# Nanobody design review: Oceanisphaera hydantoin racemase

The target is hydantoin racemase from Oceanisphaera.

Target sequence: MLILEELTIKHLILINPNGNSDATAAMVEQAQNVLGPNVRVTGKTNTQAPTLLATPADMQLAEQGVLALGLQAAQALTDLEKTGAIIIAAFSDPGLLELRAQVSMPVLGIGESALLEAAALYDRFGIVTITPDADLLASFDDQTQALGLSDQYCGARVTEGDAQLLLASTELLDAALSAAIRESMMDGAQAIILGGGPLSAAAARLQSQFDVPLINPVAAAARAAFKD

Starting nanobody, numbered sequentially along the chain: DVQLQESGGGLVQAGGSLRLSCAASGSLLSADLVGWWRQAPGKEREFVARIVFGDIRRLADSVKGRFTISIDSAENTLALQMNRLKPEDTAVYYCFAYRYGSYWGQGTQVTVSS

Predicted starting complex, target first:
Amino acid sequence: MLILEELTIKHLILINPNGNSDATAAMVEQAQNVLGPNVRVTGKTNTQAPTLLATPADMQLAEQGVLALGLQAAQALTDLEKTGAIIIAAFSDPGLLELRAQVSMPVLGIGESALLEAAALYDRFGIVTITPDADLLASFDDQTQALGLSDQYCGARVTEGDAQLLLASTELLDAALSAAIRESMMDGAQAIILGGGPLSAAAARLQSQFDVPLINPVAAAARAAFKD
Amino acid sequence: DVQLQESGGGLVQAGGSLRLSCAASGSLLSADLVGWWRQAPGKEREFVARIVFGDIRRLADSVKGRFTISIDSAENTLALQMNRLKPEDTAVYYCFAYRYGSYWGQGTQVTVSS
């Protein structure tokens, strides 16, 4: 029997910058599975923002909510004398720098974490997403350039088909993701980031079909949260 | 928190060499990424060189063959050896580390005269 008195419970606060509470719960479950029982994951949903962040005004609401929820979470951890970290759970990392500047515990973005994990472990990586939005695709280029990772980045591949129809059917989603993953492998990717919160569970379902790792951004941030 | 302090900048003639050093308050070998970026006047900050997980080195195409990046674990310093310097290398050079977040130094000026 292990001596449990040496185990320390750590706390991870996962902040969803949009208003989709079901997505928050799903991401919390994924982070919890990665971290196991010695870390408690709690989700916070920014209910002041829409469930889809489509406009600059939506992004301002996302950033404001991340800051407000993050300051509240940091205060709660301090009041309870708990060891903790905060994850910003949208790939574009809205509000990350502003929150990081104002709190003392680690603040991680899932976008930054996925990119750094891929770059640390593999020579080349790609991103697969279901959203053909030009601003999202440009943000992938911007984030990789800002971290100095353009030399390892193979670019993004977008699934064929309507994103909402794909999200309504696991079978259709997995088939479309598998095709886009193969395209990214043909680009030279040795690891593939599934770039979007709705895709998180697909990494686990699809991994056995591919010799290259499929990186879930939420899981990457969770793995990074409590490194020495 | 990781605190980073650069040194070793200065004025040098084209073709010359400089060695930049970055002292860190936390272990550089335990950081996920450490490296050097630079910013020339009127331009955006750009990647120069990095080490990932203390092992994998990457350099920007513009400096490959001329620059070398290394960690001195005994001194806990990150170094950038810059050889065959060109006027285009003139910039403020920043030390960077990522570990639970991004940490930047204040920068050191490198000026390469023709």
């Amino acid at each position: 029997m292990l001596i449990l008195e040496e185990l320390t419970i750590k706390h991870l606060i996962l902040i969803n910058p949009n208003g989709n509470s079901d997505a928050t719960a799903a991401m919390v479950e994924q982070a919890q599975n990665v971290l196991g029982p010695n870390v408690r994951v709690t989700g916070k949903t920014n209910t002041q923002a829409p469930t889809l962040l489509a406009t600059p005004a939506d992004m301002q609401l996302a950033e404001q909510g991340v800051l407000a929820l993050g300051l509240q979470a940091a205060q709660a951890l301090t009041d309870l004398e708990k060891t903790g970290a905060i994850i910003i759970a949208a790939f574009s990392d809205p509000g990350l720098l502003e929150l990081r500047a104002q709190v003392s515990m680690p603040v991680l973005g899932i976008g930054e974490s996925a990119l750094l994990e891929a770059a640390a472990l593999y020579d080349r990586f790609g991103i697969v997403t279901i959203t053909p939005d030009a601003d999202l695709l440009a943000s992938f280029d911007d984030q990789t350039q800002a971290l100095g990772l353009s030399d390892q980045y193979c670019g993004a591949r977008v699934t064929e088909g309507d994103a909402q129809l794909l999200l309504a059917s696991t079978e259709l989603l997995d088939a479309a993701l598998s095709a886009a993953i193969r395209e990214s492998m043909m680009d030279g990717a040795q690891a593939i980031i599934l770039g979007g919160g709705p895709l998180s569970a697909a990494a686990a379902r699809l991994q056995s079909q591919f010799d290259v790792p499929l990186i879930n951004p939420v899981a990457a941030a969770a793995r990074a949260a409590f490194k020495d | 928190d990781v605190q980073l302090q650069e040194s070793g900048g200065g004025l040098v003639q084209a073709g010359g060499s400089l060695r930049l050093s970055c002292a860190a308050s936390g272990s550089l070998l335990s950081a996920d990424l450490v490296g050097w970026w630079r910013q020339a006047p009127g331009k955006e900050r750009e990647f120069v060189a990095r080490i990932v997980f203390g092992d994998i080195r990457r350099l920007a195409d513009s400096v490959k063959g001329r620059f070398t990046i290394s960690i001195d674990s005994a001194e806990n310093t990150l170094a950038l050896q810059m050889n065959r310097l060109k006027p285009e290398d003139t910039a403020v050079y920043y030390c960077f580390a990522y570990r639970y977040g991004s940490y930047w130094g204040q920068g050191t000026q490198v000026t390469v005269s023709s």

All structures and binding effects here come from computed models of the complex, not from measurements.

## The CDR loops and target K227, L116 and E112

Trial 1 makes Y100→E in the binder's CDR3. The tyrosine rests against target P106, A225, F226 and K227 and hydrogen-bonds to the backbone of the last two. The result is a predicted loss, so the starting design remains the incumbent, the best so far. The glutamate variant cannot be placed reliably, perhaps because a short, charged side chain cannot cover the surface that the ring does.

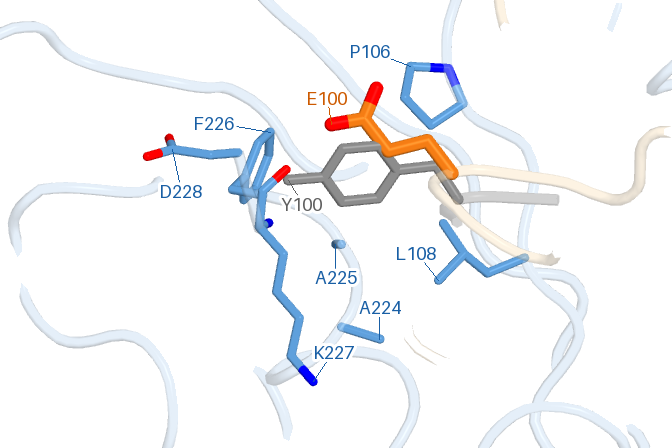
Y100→E overlaid on the earlier pose near target P106, F226 and K227, with the old side chain gray, the new one orange and target residues blue. The close-ups each come from a single predicted structure, whose polar contacts are dashed; the discussion ignores those that don't recur across predictions.

Trial 2 makes L33→V in CDR1, where the leucine lies against target L116. It brings a predicted gain and becomes the incumbent. The valine only grazes target L116, L147 and L149, and the nanobody shifts. Binder D32 trades its salt bridge to target K227 for contact with L116, while binder F47 and F96 pick up target D151 and G148, respectively. Binder W37 leaves target L147, and binder Y98 goes from lying against target E112 to hydrogen-bonding with it. The smaller side chain probably helps by letting its neighbours settle differently.

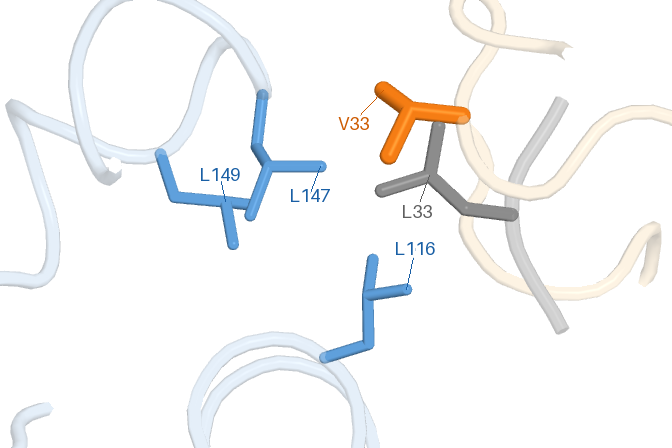
L33→V beside target L116, L147 and L149.

Trial 3, Y98→W, replaces the CDR3 tyrosine that now bonds to target E112 and leans on A146 and L147. A large predicted loss follows, with no dependable placement of the binder. Tryptophan is bulkier and lacks the hydroxyl, and either difference could be responsible.

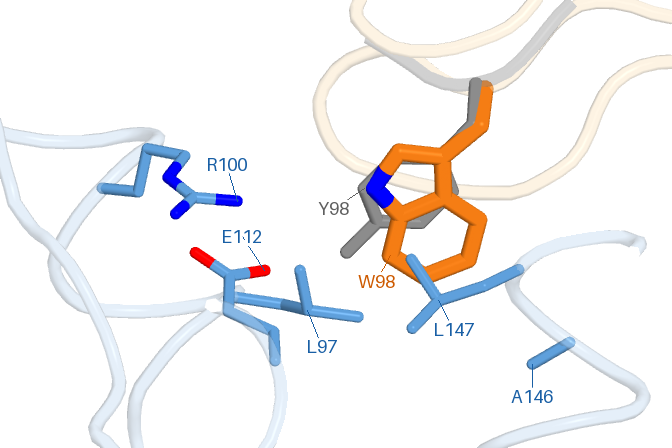
Y98→W among target R100, E112, A146 and L147.

In trial 4, F53→W changes a CDR2 ring that sits on target L116 and A120. This is a predicted gain, and W53 joins V33 in the incumbent. The tryptophan keeps both contacts and adds target E117, suggesting that this helix face has room for a broader ring.

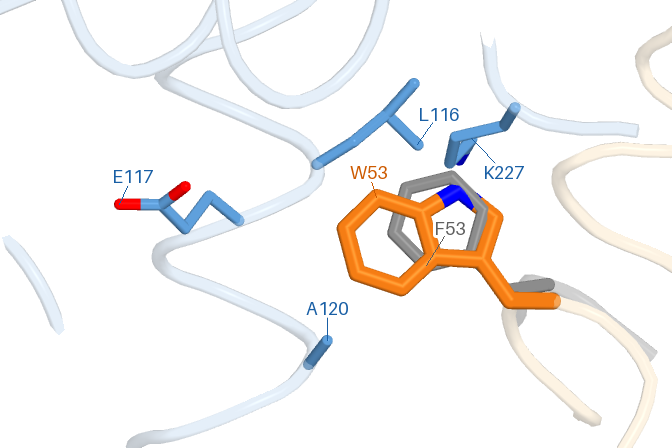
F53→W with target L116, E117, A120 and K227.

## The acidic patch at target D123 and D151

Trial 5 tests R58→T in CDR2. The arginine forms salt bridges with target D123 and D151 and lies against Q152. The mutation gives a predicted loss and is dropped. Threonine holds no consistent contact with the target, probably because it has neither the reach nor the charge to engage the aspartates.

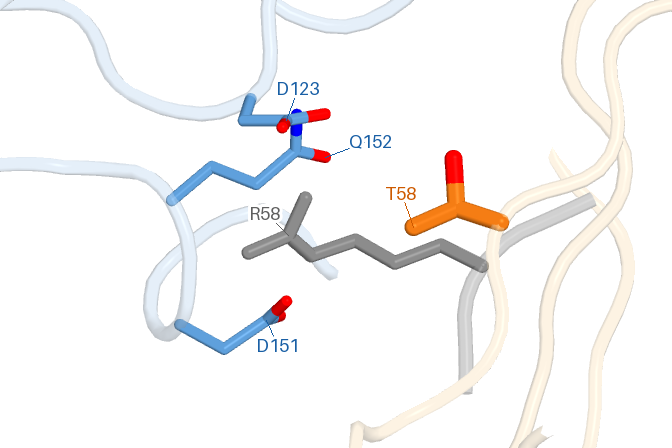
R58→T near target D123, D151 and Q152.

Trial 6 replaces the same salt-bridging arginine through R58→L. Here the predicted loss is large. Leucine merely brushes target A119 and Q152. Both replacements point to a need for positive charge, though the contacts do not explain why leucine fares worse than threonine.

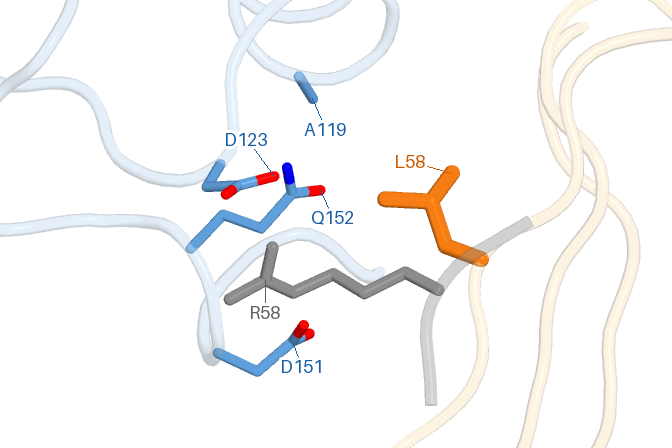
R58→L with target A119, D123, D151 and Q152.

## The target stretch from A146 to Q152

Trial 7, Y98→L, returns to the binder tyrosine that links target E112 with A146 and L147. The models show a large predicted loss and no settled binding position. Since neither a larger aromatic nor a smaller aliphatic side chain substitutes, the site seems to need tyrosine's particular pairing of ring and hydroxyl.

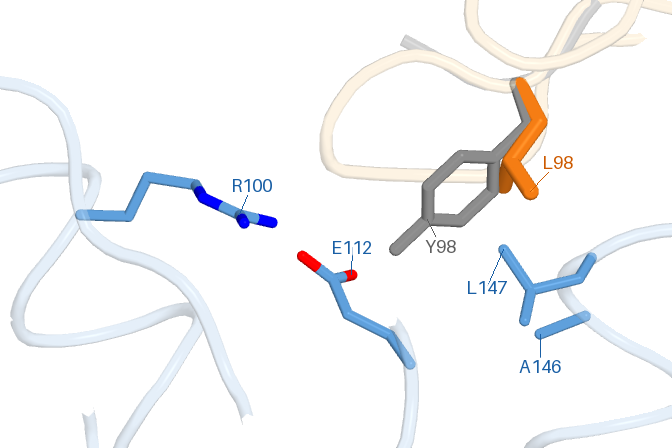
Y98→L overlaid on the earlier pose, near target E112, A146 and L147.

Trial 8 makes F96→Y in CDR3, adding a hydroxyl to a ring that covers target L147 and G148. The outcome is a large predicted loss. Yet tyrosine keeps those contacts and adds a hydrogen bond to the backbone of target A146, so the contacts do not account for it. One possibility is that burying the hydroxyl costs more than the bond returns.

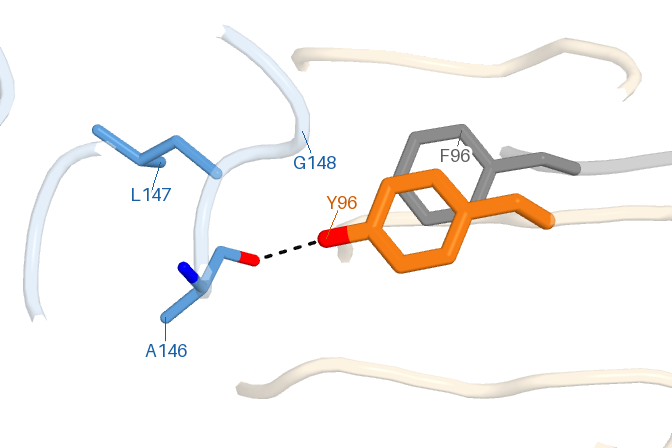
F96→Y beside target A146, L147 and G148.

Trial 9 reverses a charge in CDR2 with R50→E. The arginine forms a salt bridge with target D151, hydrogen-bonds to Q152 and the G148 backbone, and lies along L149 and Q152. A large predicted loss results, and the binder's placement becomes uncertain. Glutamate cannot donate those hydrogen bonds and would likely be repelled by target D151.

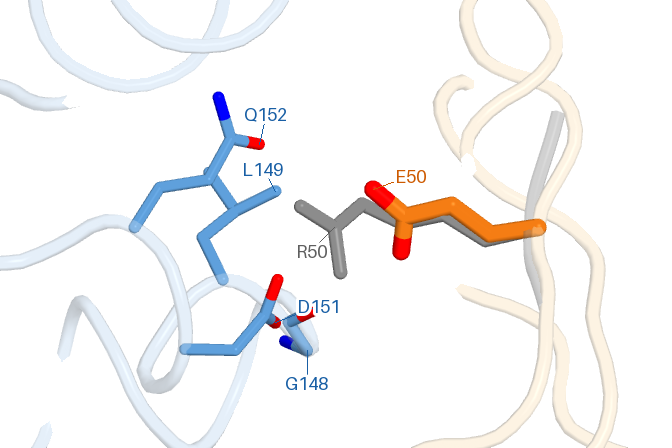
R50→E overlaid on the earlier pose, with target G148, L149, D151 and Q152.

In trial 10, F96→R puts a flexible cation in place of the binder ring on target L147 and G148. The predicted loss is large, and no convincing complex emerges. A leucine and a glycine probably offer too little to compensate for taking a charge out of water.

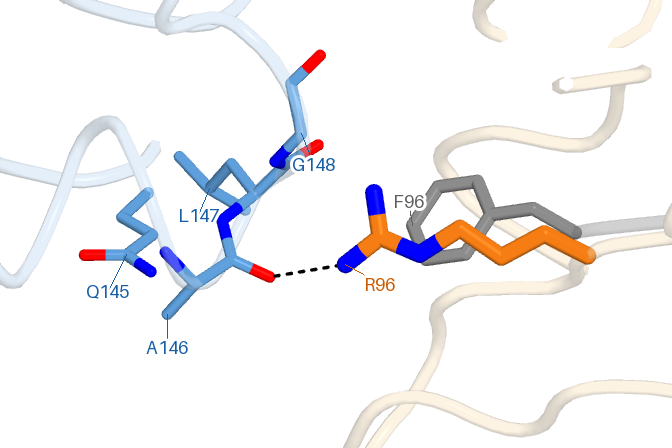
F96→R near target Q145, A146, L147 and G148.

## CDR1 and CDR3 around target L116 and A146

Trial 11 makes D32→W in CDR1, where the aspartate touches target L116. It comes out as a predicted loss. The tryptophan reaches target R100 and E112 as well as L116, and binder R99 gains a backbone hydrogen bond with target R100. Meanwhile binder W53 loses target A120 and meets A224. Disturbing W53 may cost more than the added contacts are worth.

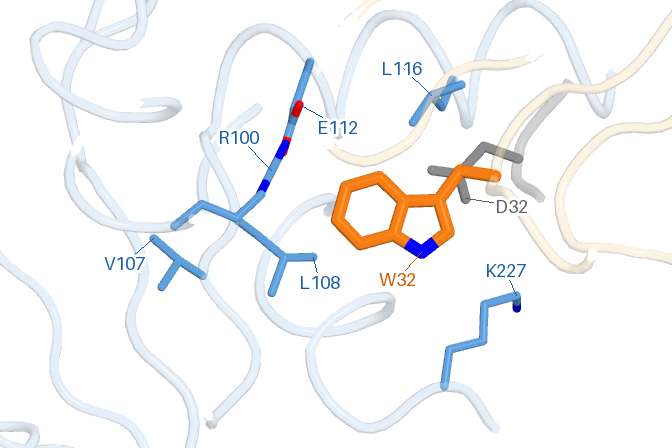
D32→W among target R100, E112, L116 and K227.

Trial 12, S102→P, alters a CDR3 serine that hydrogen-bonds to the backbone of target A146. A predicted loss leaves the incumbent in place. Proline makes only glancing contact with that alanine and has no hydrogen-bond donor, which is the likely cause.

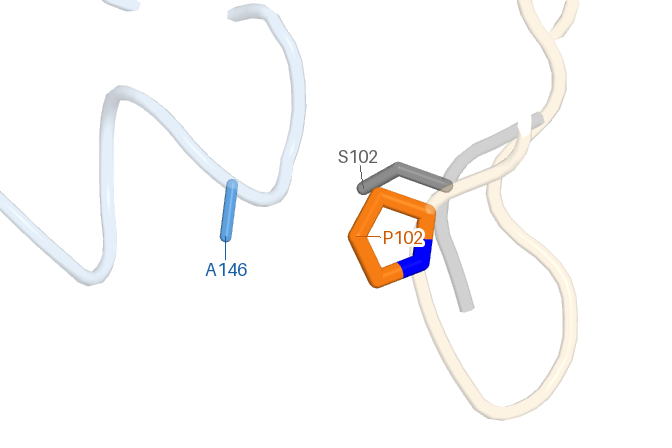
S102→P next to target A146.

Trial 13 tries S102→G at the same serine, the partner of target A146. This too is a predicted loss, and glycine keeps no lasting hold on the target. With rigid proline and flexible glycine both falling short, the missing hydrogen bond is a simpler explanation than loop stiffness.

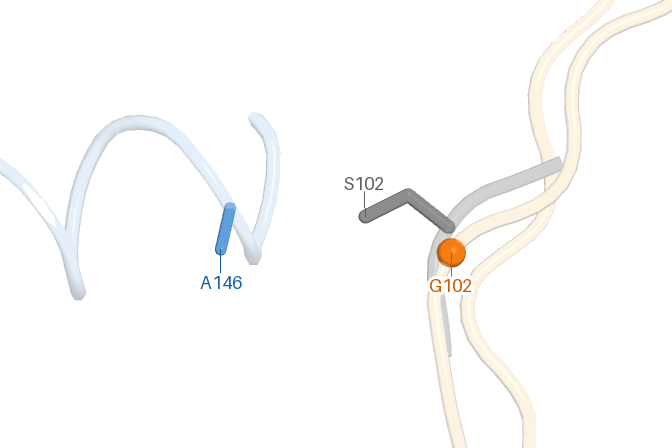
S102→G next to target A146.

Trial 14 uses F96→D to put a short acid where the binder's ring meets target L147 and G148. It produces a large predicted loss, with no trustworthy pose. Together with the tyrosine and arginine results, this suggests that the spot favors a wholly nonpolar side chain.

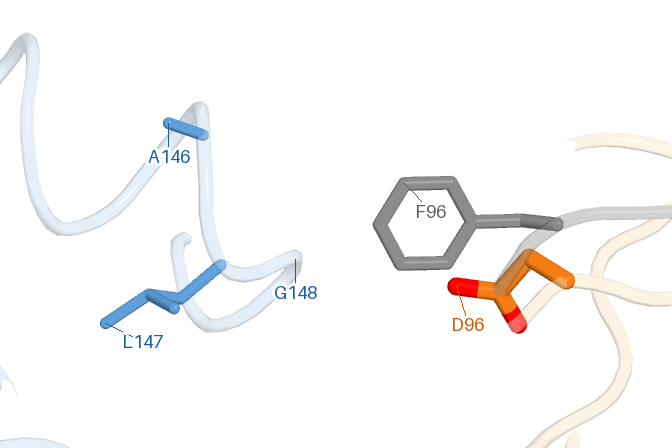
F96→D with target A146, L147 and G148.

## The target helix from L116 to A120

Trial 15 makes V33→W at the CDR1 valine that lightly touches target L116, L147 and L149. The mutation causes a large predicted loss, and the binder finds no well-defined position. Valine outperforms leucine and tryptophan falls far below valine, so bulk here probably keeps the surrounding residues from seating.

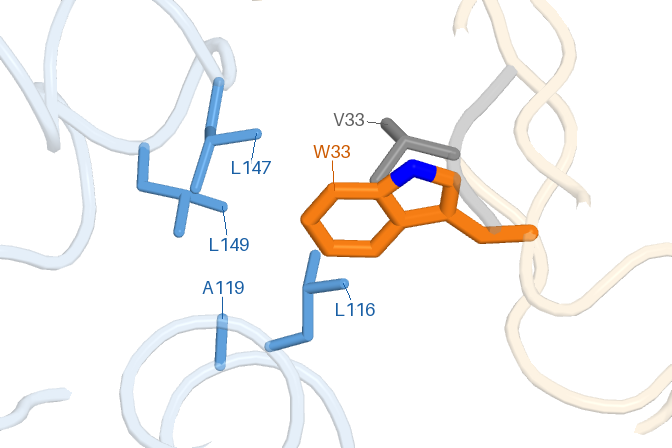
V33→W among target L116, A119, L147 and L149.

Trial 16, V52→I, adds one carbon to a CDR2 side chain resting on target A120. It yields a large predicted gain and is kept. Isoleucine retains that contact and extends to target A119. It likely fills space left over these small alanines while preserving valine's branched shape.

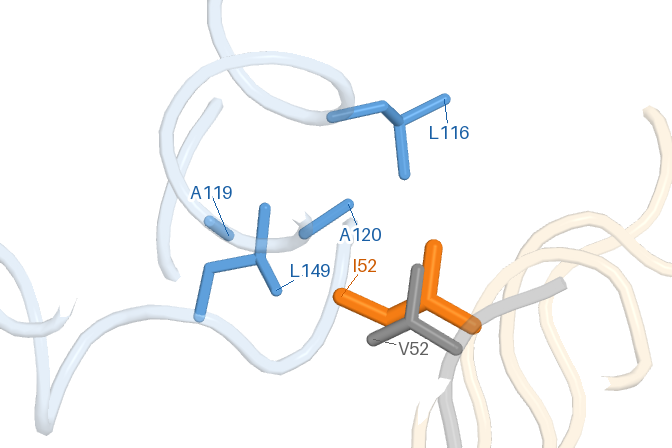
V52→I beside target L116, A119, A120 and L149.

## The interface as a whole

The best design combines L33→V, F53→W and V52→I. It shows a large predicted gain over the start, and its interface is modelled with confidence.

Final sequence: DVQLQESGGGLVQAGGSLRLSCAASGSLLSADVVGWWRQAPGKEREFVARIIWGDIRRLADSVKGRFTISIDSAENTLALQMNRLKPEDTAVYYCFAYRYGSYWGQGTQVTVSS

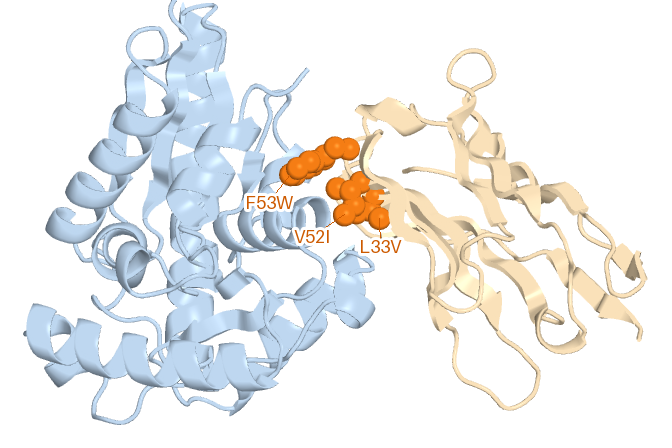
The final complex, with the target pale blue, the binder pale orange and the side chains from L33→V, V52→I and F53→W as orange spheres.

The predictions favor nonpolar coverage of the target helix from L116 to A120, supplied by binder I52 and the broad ring of W53, with a small residue such as valine at binder position 33. At the acidic patch they favor long, positive side chains: binder R50 for target D151, Q152 and the G148 backbone, and binder R58 for target D123 and D151.

In CDR3 they favor phenylalanine at 96 over target L147 and G148, tyrosine at 98 to bond with target E112, and serine at 102 for the backbone of target A146. Binder Y100, which ends up against target R100, is preferred to glutamate, though that comparison comes from before the pose shift.

The models argue against bulky residues at binder positions 32 and 33, polar or charged groups at 96, replacing either arginine, and removing the hydroxyl-bearing residues at 98 and 102. Added contacts alone are a poor guide, since F96→Y and D32→W both make new ones and still bring predicted losses.